The target is a DUF4440 domain-containing protein from an unclassified Salinisphaera.

Target sequence: MMLPFDMVDSSLQGEMNHGPLEADMARLERTQGVVRRALSDRDEFRLVDAAPVTEDIAQARQSYRYLYECNGCEIDLGRAAGAELVLTGWVQKVSNLIININATLYDVQRGKAIAGASVDMRGNTDRTWRAAALYLVHHSLPANYHARQAARNEQR

Starting minibinder: SFEEELRELIRDLLKKYGLDEDYEDLFVDHFINIYRSGYDFSAILEDYDEDDDDDDDDEDEKLTKLEFEVFKFFYRKRNQ

In silico complex, binder last:
Amino acid sequence: MMLPFDMVDSSLQGEMNHGPLEADMARLERTQGVVRRALSDRDEFRLVDAAPVTEDIAQARQSYRYLYECNGCEIDLGRAAGAELVLTGWVQKVSNLIININATLYDVQRGKAIAGASVDMRGNTDRTWRAAALYLVHHSLPANYHARQAARNEQR
Amino acid sequence: SFEEELRELIRDLLKKYGLDEDYEDLFVDHFINIYRSGYDFSAILEDYDEDDDDDDDDEDEKLTKLEFEVFKFFYRKRNQ
Repeated sequence: MMLPFDMVDSSLQGEMNHGPLEADMARLERTQGVVRRALSDRDEFRLVDAAPVTEDIAQARQSYRYLYECNGCEIDLGRAAGAELVLTGWVQKVSNLIININATLYDVQRGKAIAGASVDMRGNTDRTWRAAALYLVHHSLPANYHARQAARNEQR
Repeated sequence: SFEEELRELIRDLLKKYGLDEDYEDLFVDHFINIYRSGYDFSAILEDYDEDDDDDDDDEDEKLTKLEFEVFKFFYRKRNQ
């Protein structure tokens, strides 16, 4: 199951606008659609419909500034939706030239994060956000998941 | 000092691009935090220079140009 992505904007534009720009929020919506489609295209995943937990998500958004750091609500939401895995994500905008997309994959039954990744965007456009989102799903998340599993096997 | 040079650059850029000069302290604090965070400015500058043909420059082009100039200044300072 994929949760809505958060926008973490500490840029000068965000400060002067008293919040993220509407255009950046619209781009976030389009970009999380890219992530959702890329996850659905992978054979190892089947995307669980979040419709049953829509009100629970809305309530969590009232209680927490960001879903990606909601003190375990991602696990509770995944369990309520019948998901084995929950993806949280956020775009961090520090400036118009420093932007990254981030994700953490949680195992609902184990109650913990099993992979995470961060990918720098090469500009603030639909093309650069899409490219970063695709790289996140197809390269960075899988690579970090496999590296973490290998490290655990060696330490045990 | 580095902060004094940065503040002078920010003051000049705010005037150059017609941005509100009351933001001087906000901009200086923001860019100092970026400098201290250890970003690779050569990579940032290289990526931006190749993206001139996009049609999305109406709302924040002046700010982007200011940021580009500040990051060029940061790159030069680290390579002295």

All structures and binding effects described here are predicted by computation, and none has been measured.

## Trial 1: D52E

The binder's D52 sits in an acidic loop and has no lasting contact with the target. What does lengthening it with D52E do?

Predicted binding is essentially unchanged, and the starting sequence remains the working design. E52 finds no partner either, so the extra reach probably has nothing to act on.

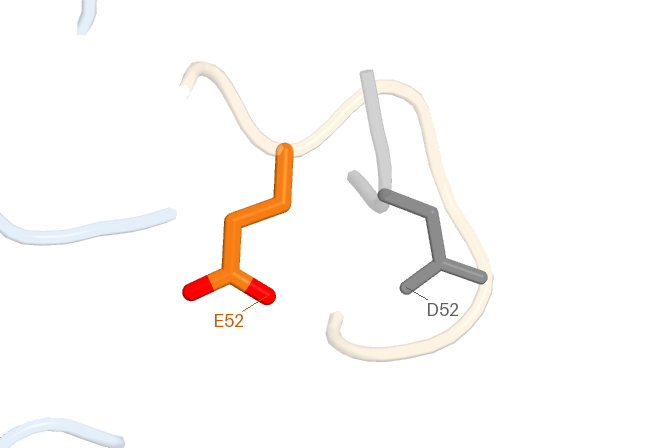
D52E, with the old binder laid onto the new pose and no target residue near enough to draw; close-ups show the old side chain in gray, the new in orange and target residues in blue. Throughout, dashed lines are the polar contacts of just the one model drawn; the text follows the consensus of the predictions, so the two can differ.

## Trial 2: T64N

T64, in the binder's fourth helix, hydrogen-bonds to the target's N96 and rests against N96 and L97. How does T64N fare?

Predicted affinity falls. N64 keeps the bond but loses target L97, as does the binder's F68, while binder E67 stops nestling against target S95. Threonine's methyl group may suit this partly nonpolar spot better than an amide does.

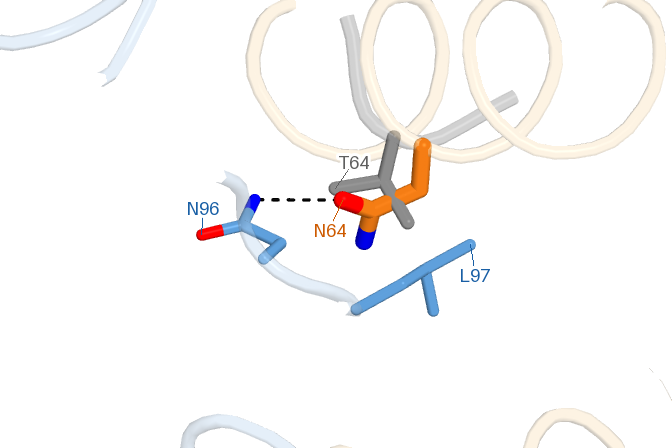
T64N with target N96 and L97.

## Trial 3: I34M

In the binder's second helix, I34 lies against V94 on a target strand. What happens with the equally nonpolar I34M?

The design ranks worse. M34 only grazes target V94 and I98, and binder L26 loses target L12 and E15. A compact, branched side chain seems to seat this helix better than a flexible one.

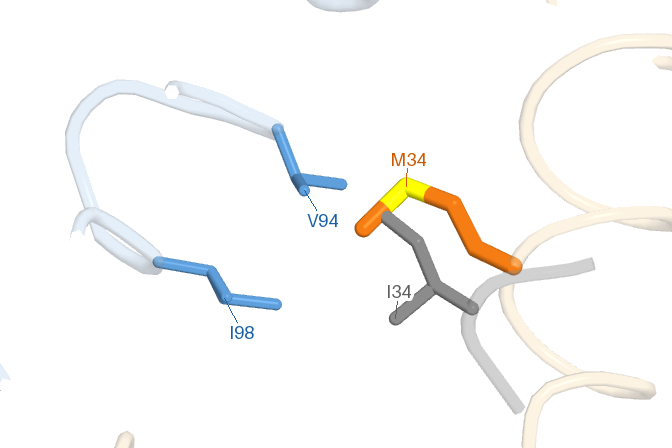
I34M with target V94 and I98.

## Trial 4: F31M and L63R

The binder's F31, in the second helix, and L63, in the fourth, both touch L12 on a target helix, and L63 also meets target Q13. What follows from F31M with L63R?

The ranking holds about level, and neither is kept. M31 has no stable contact, R63 just brushes target Q13, M16 and N96, and binder D60 loses its bond to Q13. New hydrogen bonds, from binder D52 to target T125 and binder E67 to target S95, may offset those losses.

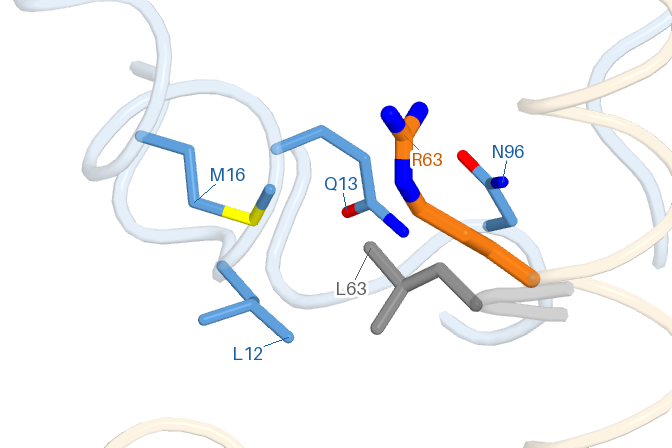
L63R with target L12, Q13, M16 and N96.

## Trial 5: D54E and E67L

The binder's loop residue D54 has no steady partner, whereas E67, in the fourth helix, touches target S95 and hydrogen-bonds to the backbone of target N96. Where do D54E and E67L take the design?

It is less likely to bind, by the model. E54 stays unengaged, and L67 keeps S95 but cannot form the hydrogen bond. Binder L63 also loses target L12, though binder D49 gains a salt bridge to target R127. This pair alone cannot show which substitution is responsible.

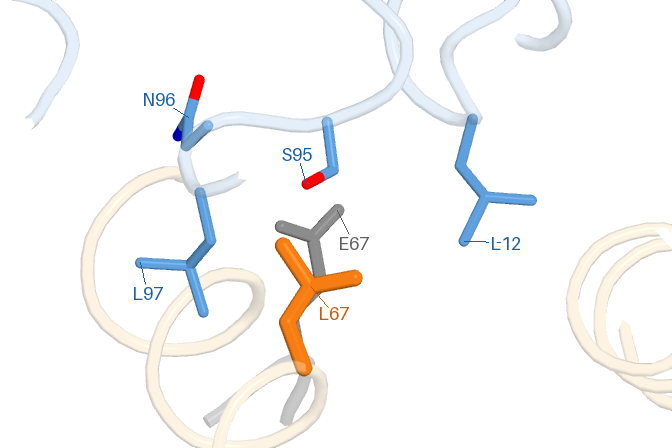
E67L with target L12, S95, N96 and L97.

## Trial 6: E67L

What does E67L do by itself, replacing the binder glutamate that meets target S95 and the N96 backbone?

Predicted binding is weaker again, so this substitution is enough to do harm. L67 still touches S95, which points to the missing hydrogen bond. The target's backbone here apparently wants a polar partner.

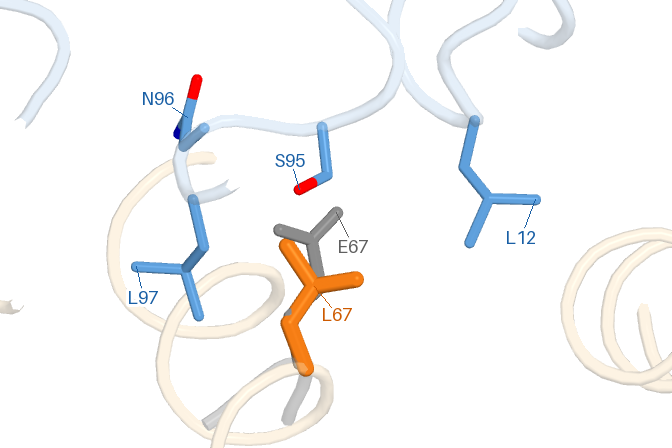
E67L with target L12, S95, N96 and L97.

## Trial 7: D53Y and L63I

D53 is another binder loop residue without a stable contact, and L63 lies against target L12 and Q13. What comes of D53Y together with L63I?

Predicted affinity rises, and both enter the working design. Y53 lightly touches target N96, L97, G123 and N124. I63 keeps Q13, though it and binder L26 both lose target L12. The tyrosine ring may be starting to cover a patch between two target loops, but the credit cannot be divided between the substitutions.

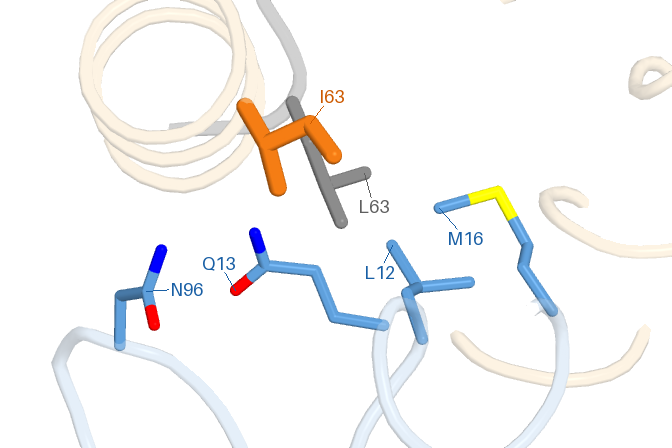
L63I with target L12, Q13, M16 and N96.

## Trial 8: F27Q and F71M

The binder's F27, in the second helix, covers target L12 and M16, while F71, in the fourth, covers target L97 and I98. How does the interface respond to F27Q with F71M?

The pair is expected to hurt. Q27 retains only L12 and M71 only I98, although binder E67 gains contacts along target S95 to L97. Each ring probably spans neighboring nonpolar residues better than its narrower replacement, but either substitution could account for the drop.

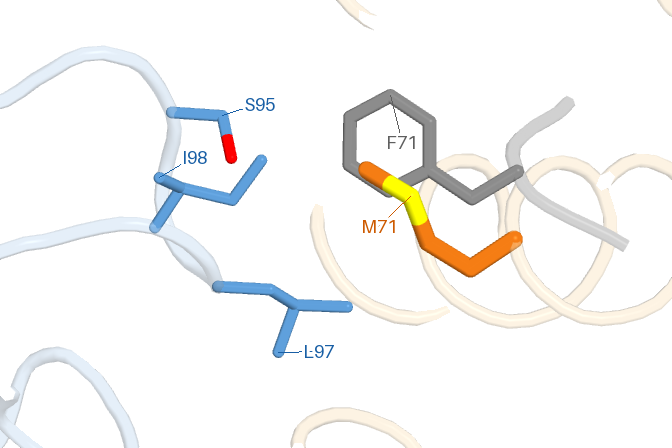
F71M with target S95, L97 and I98.

## Trial 9: L26S and Y39G

L26, in the binder's second helix, leans on target E15, and Y39, in the following loop, on target I98. What is the effect of shrinking both, with L26S and Y39G?

The result ranks worse. S26 only skims target L12 and E15, and G39 has no lasting contact, although binder I63 picks up target M16. Less buried surface is a plausible cause, and glycine may also loosen the loop.

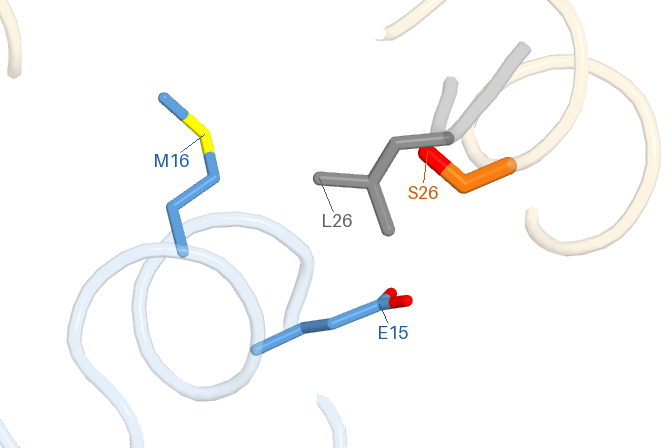
L26S with target E15 and M16.

## Trial 10: D52E

In the current working design, binder D52 forms a salt bridge with R127 on a target helix. What does D52E do in this setting?

It makes no real difference to predicted affinity, and D52 stays. E52 preserves the salt bridge and adds a hydrogen bond to target T125. Either acid can evidently reach the arginine, and the added bond brings no visible benefit.

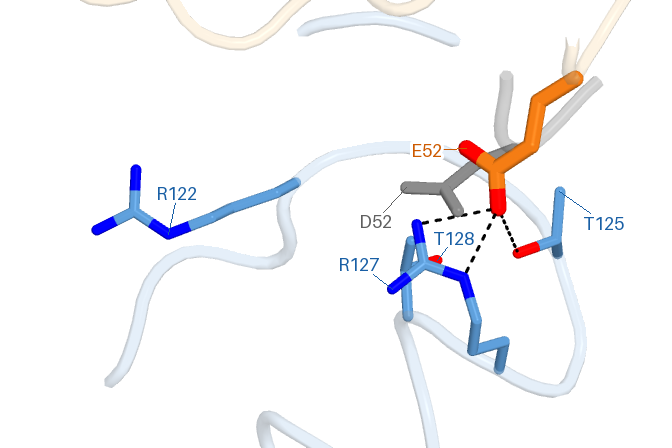
D52E with target R122, T125, R127 and T128.

## Trial 11: Y23V and D56N

Y23, in the binder's second helix, rests on target M16, and the loop residue D56 has no regular partner. How do Y23V and D56N compare?

They rank about the same and are left behind. V23 has only a faint contact with M16, N56 has one with target N124, and binder E67 settles against target N96. Perhaps the ring at 23 matters little, or small gains hide its loss.

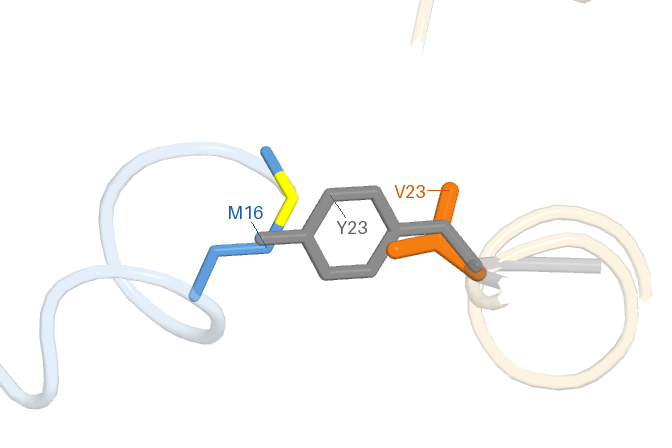
Y23V with target M16.

## Trial 12: H30E and Y48W

The binder's H30, in the second helix, touches target S11 and L12, and its loop residue Y48 touches target L97. What do H30E and Y48W bring?

Predicted affinity falls. W48 keeps L97, while E30 holds L12, loses S11 and sits close to the target's E15. Repulsion between the glutamates is the likeliest explanation, though the bulkier tryptophan may contribute.

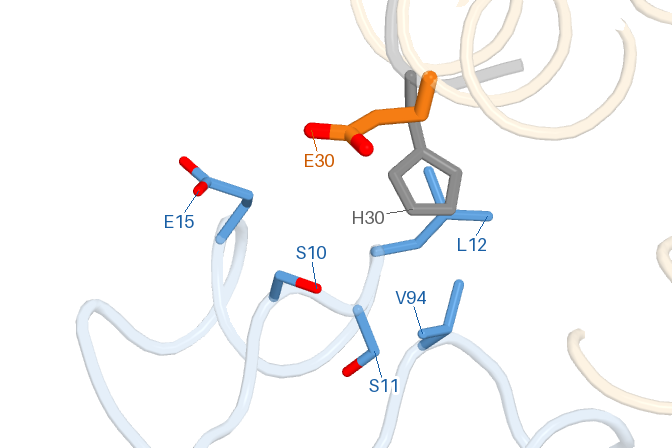
H30E with target S10, S11, L12, E15 and V94.

## Trial 13: K65V

K65 lies in the binder's fourth helix and makes no steady contact with the target. What should we expect from K65V?

The design is more likely to bind, by the model, and V65 is carried forward. It has no target contact either. Elsewhere, binder D52 gains a backbone-to-backbone hydrogen bond with target N124, and binder Y53 settles onto target L97 and G123, while binder T64 loses L97. The effect seems indirect, and the contacts do not reveal how valine causes it.

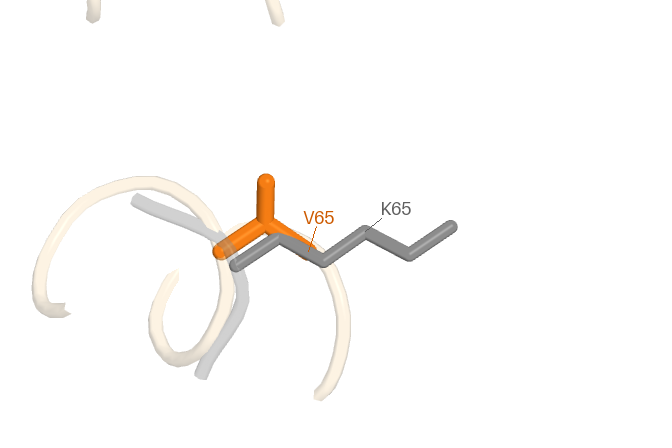
K65V, with no target residue near enough to draw.

## Trial 14: Y39N and I63V

The binder's Y39 lies against target I98, and I63 now meets target Q13 and M16. What happens with Y39N and I63V together?

Predicted binding is far weaker. N39 scarcely reaches I98, and V63 trades Q13 for target L12. Despite some new contacts elsewhere, binder D52 loses its hold on target N124, R127 and T128. That detachment may explain the size of the fall, which cannot be assigned to either substitution alone.

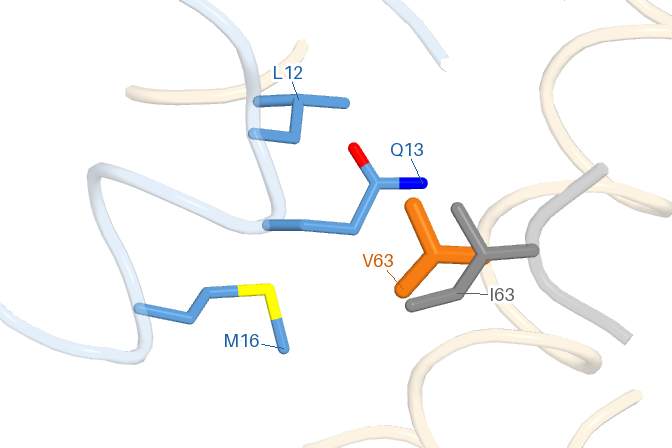
I63V with target L12, Q13 and M16.

## Trial 15: D60E

D60, in the binder's fourth helix, hydrogen-bonds to target Q13 and N96. What does the longer acid of D60E do here?

It is expected to help, and joins the working design. E60 gives up the Q13 bond, bonds to N96 through its own backbone and reaches target N124. Binder Y53 and E67 also gain hydrogen bonds to the target backbone, at N96 and L97 respectively. The added length probably lets this residue link the two target loops.

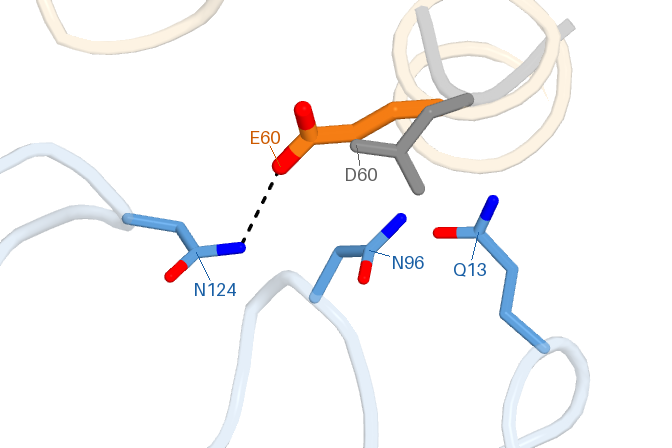
D60E with target Q13, N96 and N124.

## Trial 16: D52E

Binder D52 now combines its salt bridge to target R127 with a backbone bond to target N124 and contact with target T128. How does D52E fare this time?

Predicted affinity falls. E52 keeps R127 and T128 but loses the backbone bond. The earlier designs that tolerated this substitution had no such bond to lose, which suggests that the shorter acid matters once the loop sits this close.

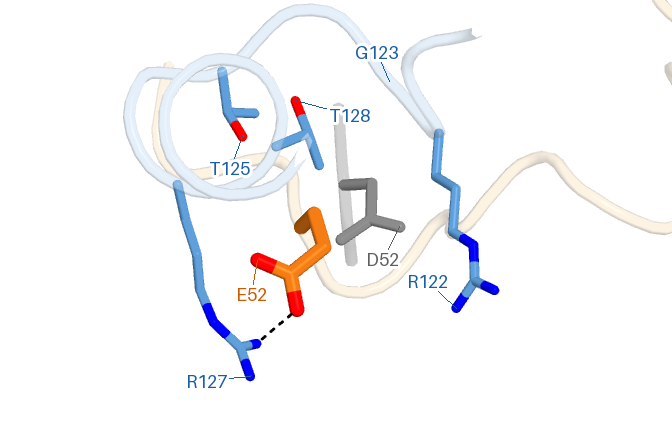
D52E with target R122, G123, T125, R127 and T128.

## Trial 17: E59Q

E59, in the binder's fourth helix, only brushes target Q13 and M16. What does removing its charge with E59Q do?

The ranking hardly moves, and E59 stays. Q59 makes the same light contacts, while binder E60 gains contact with Q13, and both it and binder Y53 lose their bonds to target N96. The charge at 59 appears to matter little.

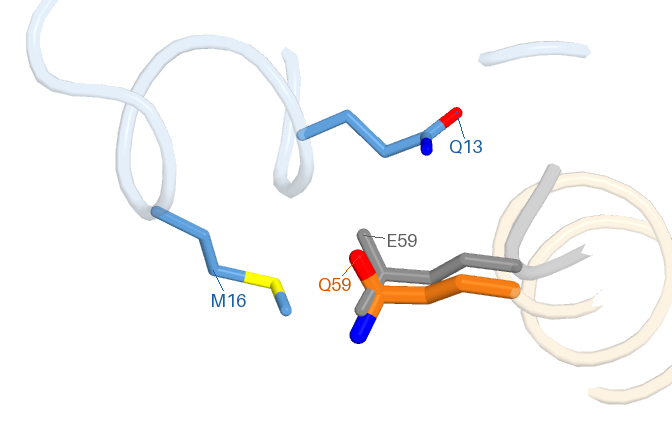
E59Q with target Q13 and M16.

## What this target wants

The best design comes from trial 15 and carries D53Y, D60E, L63I and K65V. It ranks far better than the start, and its interface is predicted with confidence.

Final sequence: SFEEELRELIRDLLKKYGLDEDYEDLFVDHFINIYRSGYDFSAILEDYDEDDYDDDDDEEEKITVLEFEVFKFFYRKRNQ

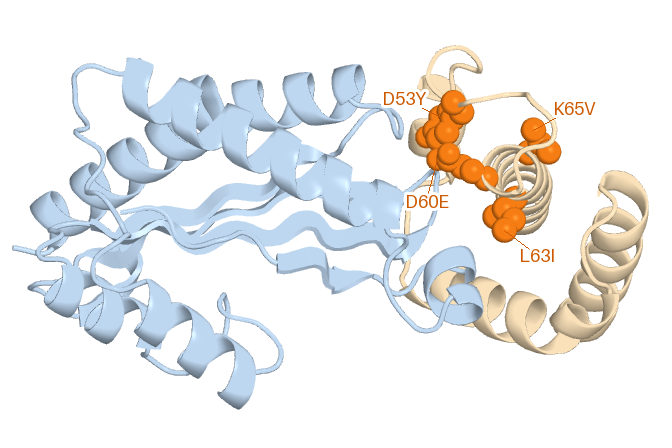
The final complex, with the target in pale blue, the binder in pale orange and side chains that differ from the start as orange spheres.

The predictions favor nonpolar cover for two target patches. Binder F27, F31 and I63 gather around target L12 and M16, with H30 alongside. Binder I34, Y39, I44, Y48 and F71 cover target V94, L97 and I98. Isoleucine beats methionine at 34, while the support for rings at 27, 39 and 71 comes only from paired substitutions. The rings at 23 and 31 can go without a net cost in the pairs tried.

Around the target loops holding N96 and N124, the predictions favor polar groups of the right length: threonine at binder position 64, glutamate at 60 and 67, and aspartate at 52, facing target R127. Tyrosine at 53 spans both loops, though it arrives together with I63, and valine at 65 is favored without touching the target.

The predictions argue against leucine at binder position 67, asparagine at 64 and a longer acid at 52 once its backbone bond has formed. More tentatively, they disfavor small replacements for binder Y39 and a negative charge at binder position 30, beside the target's E15.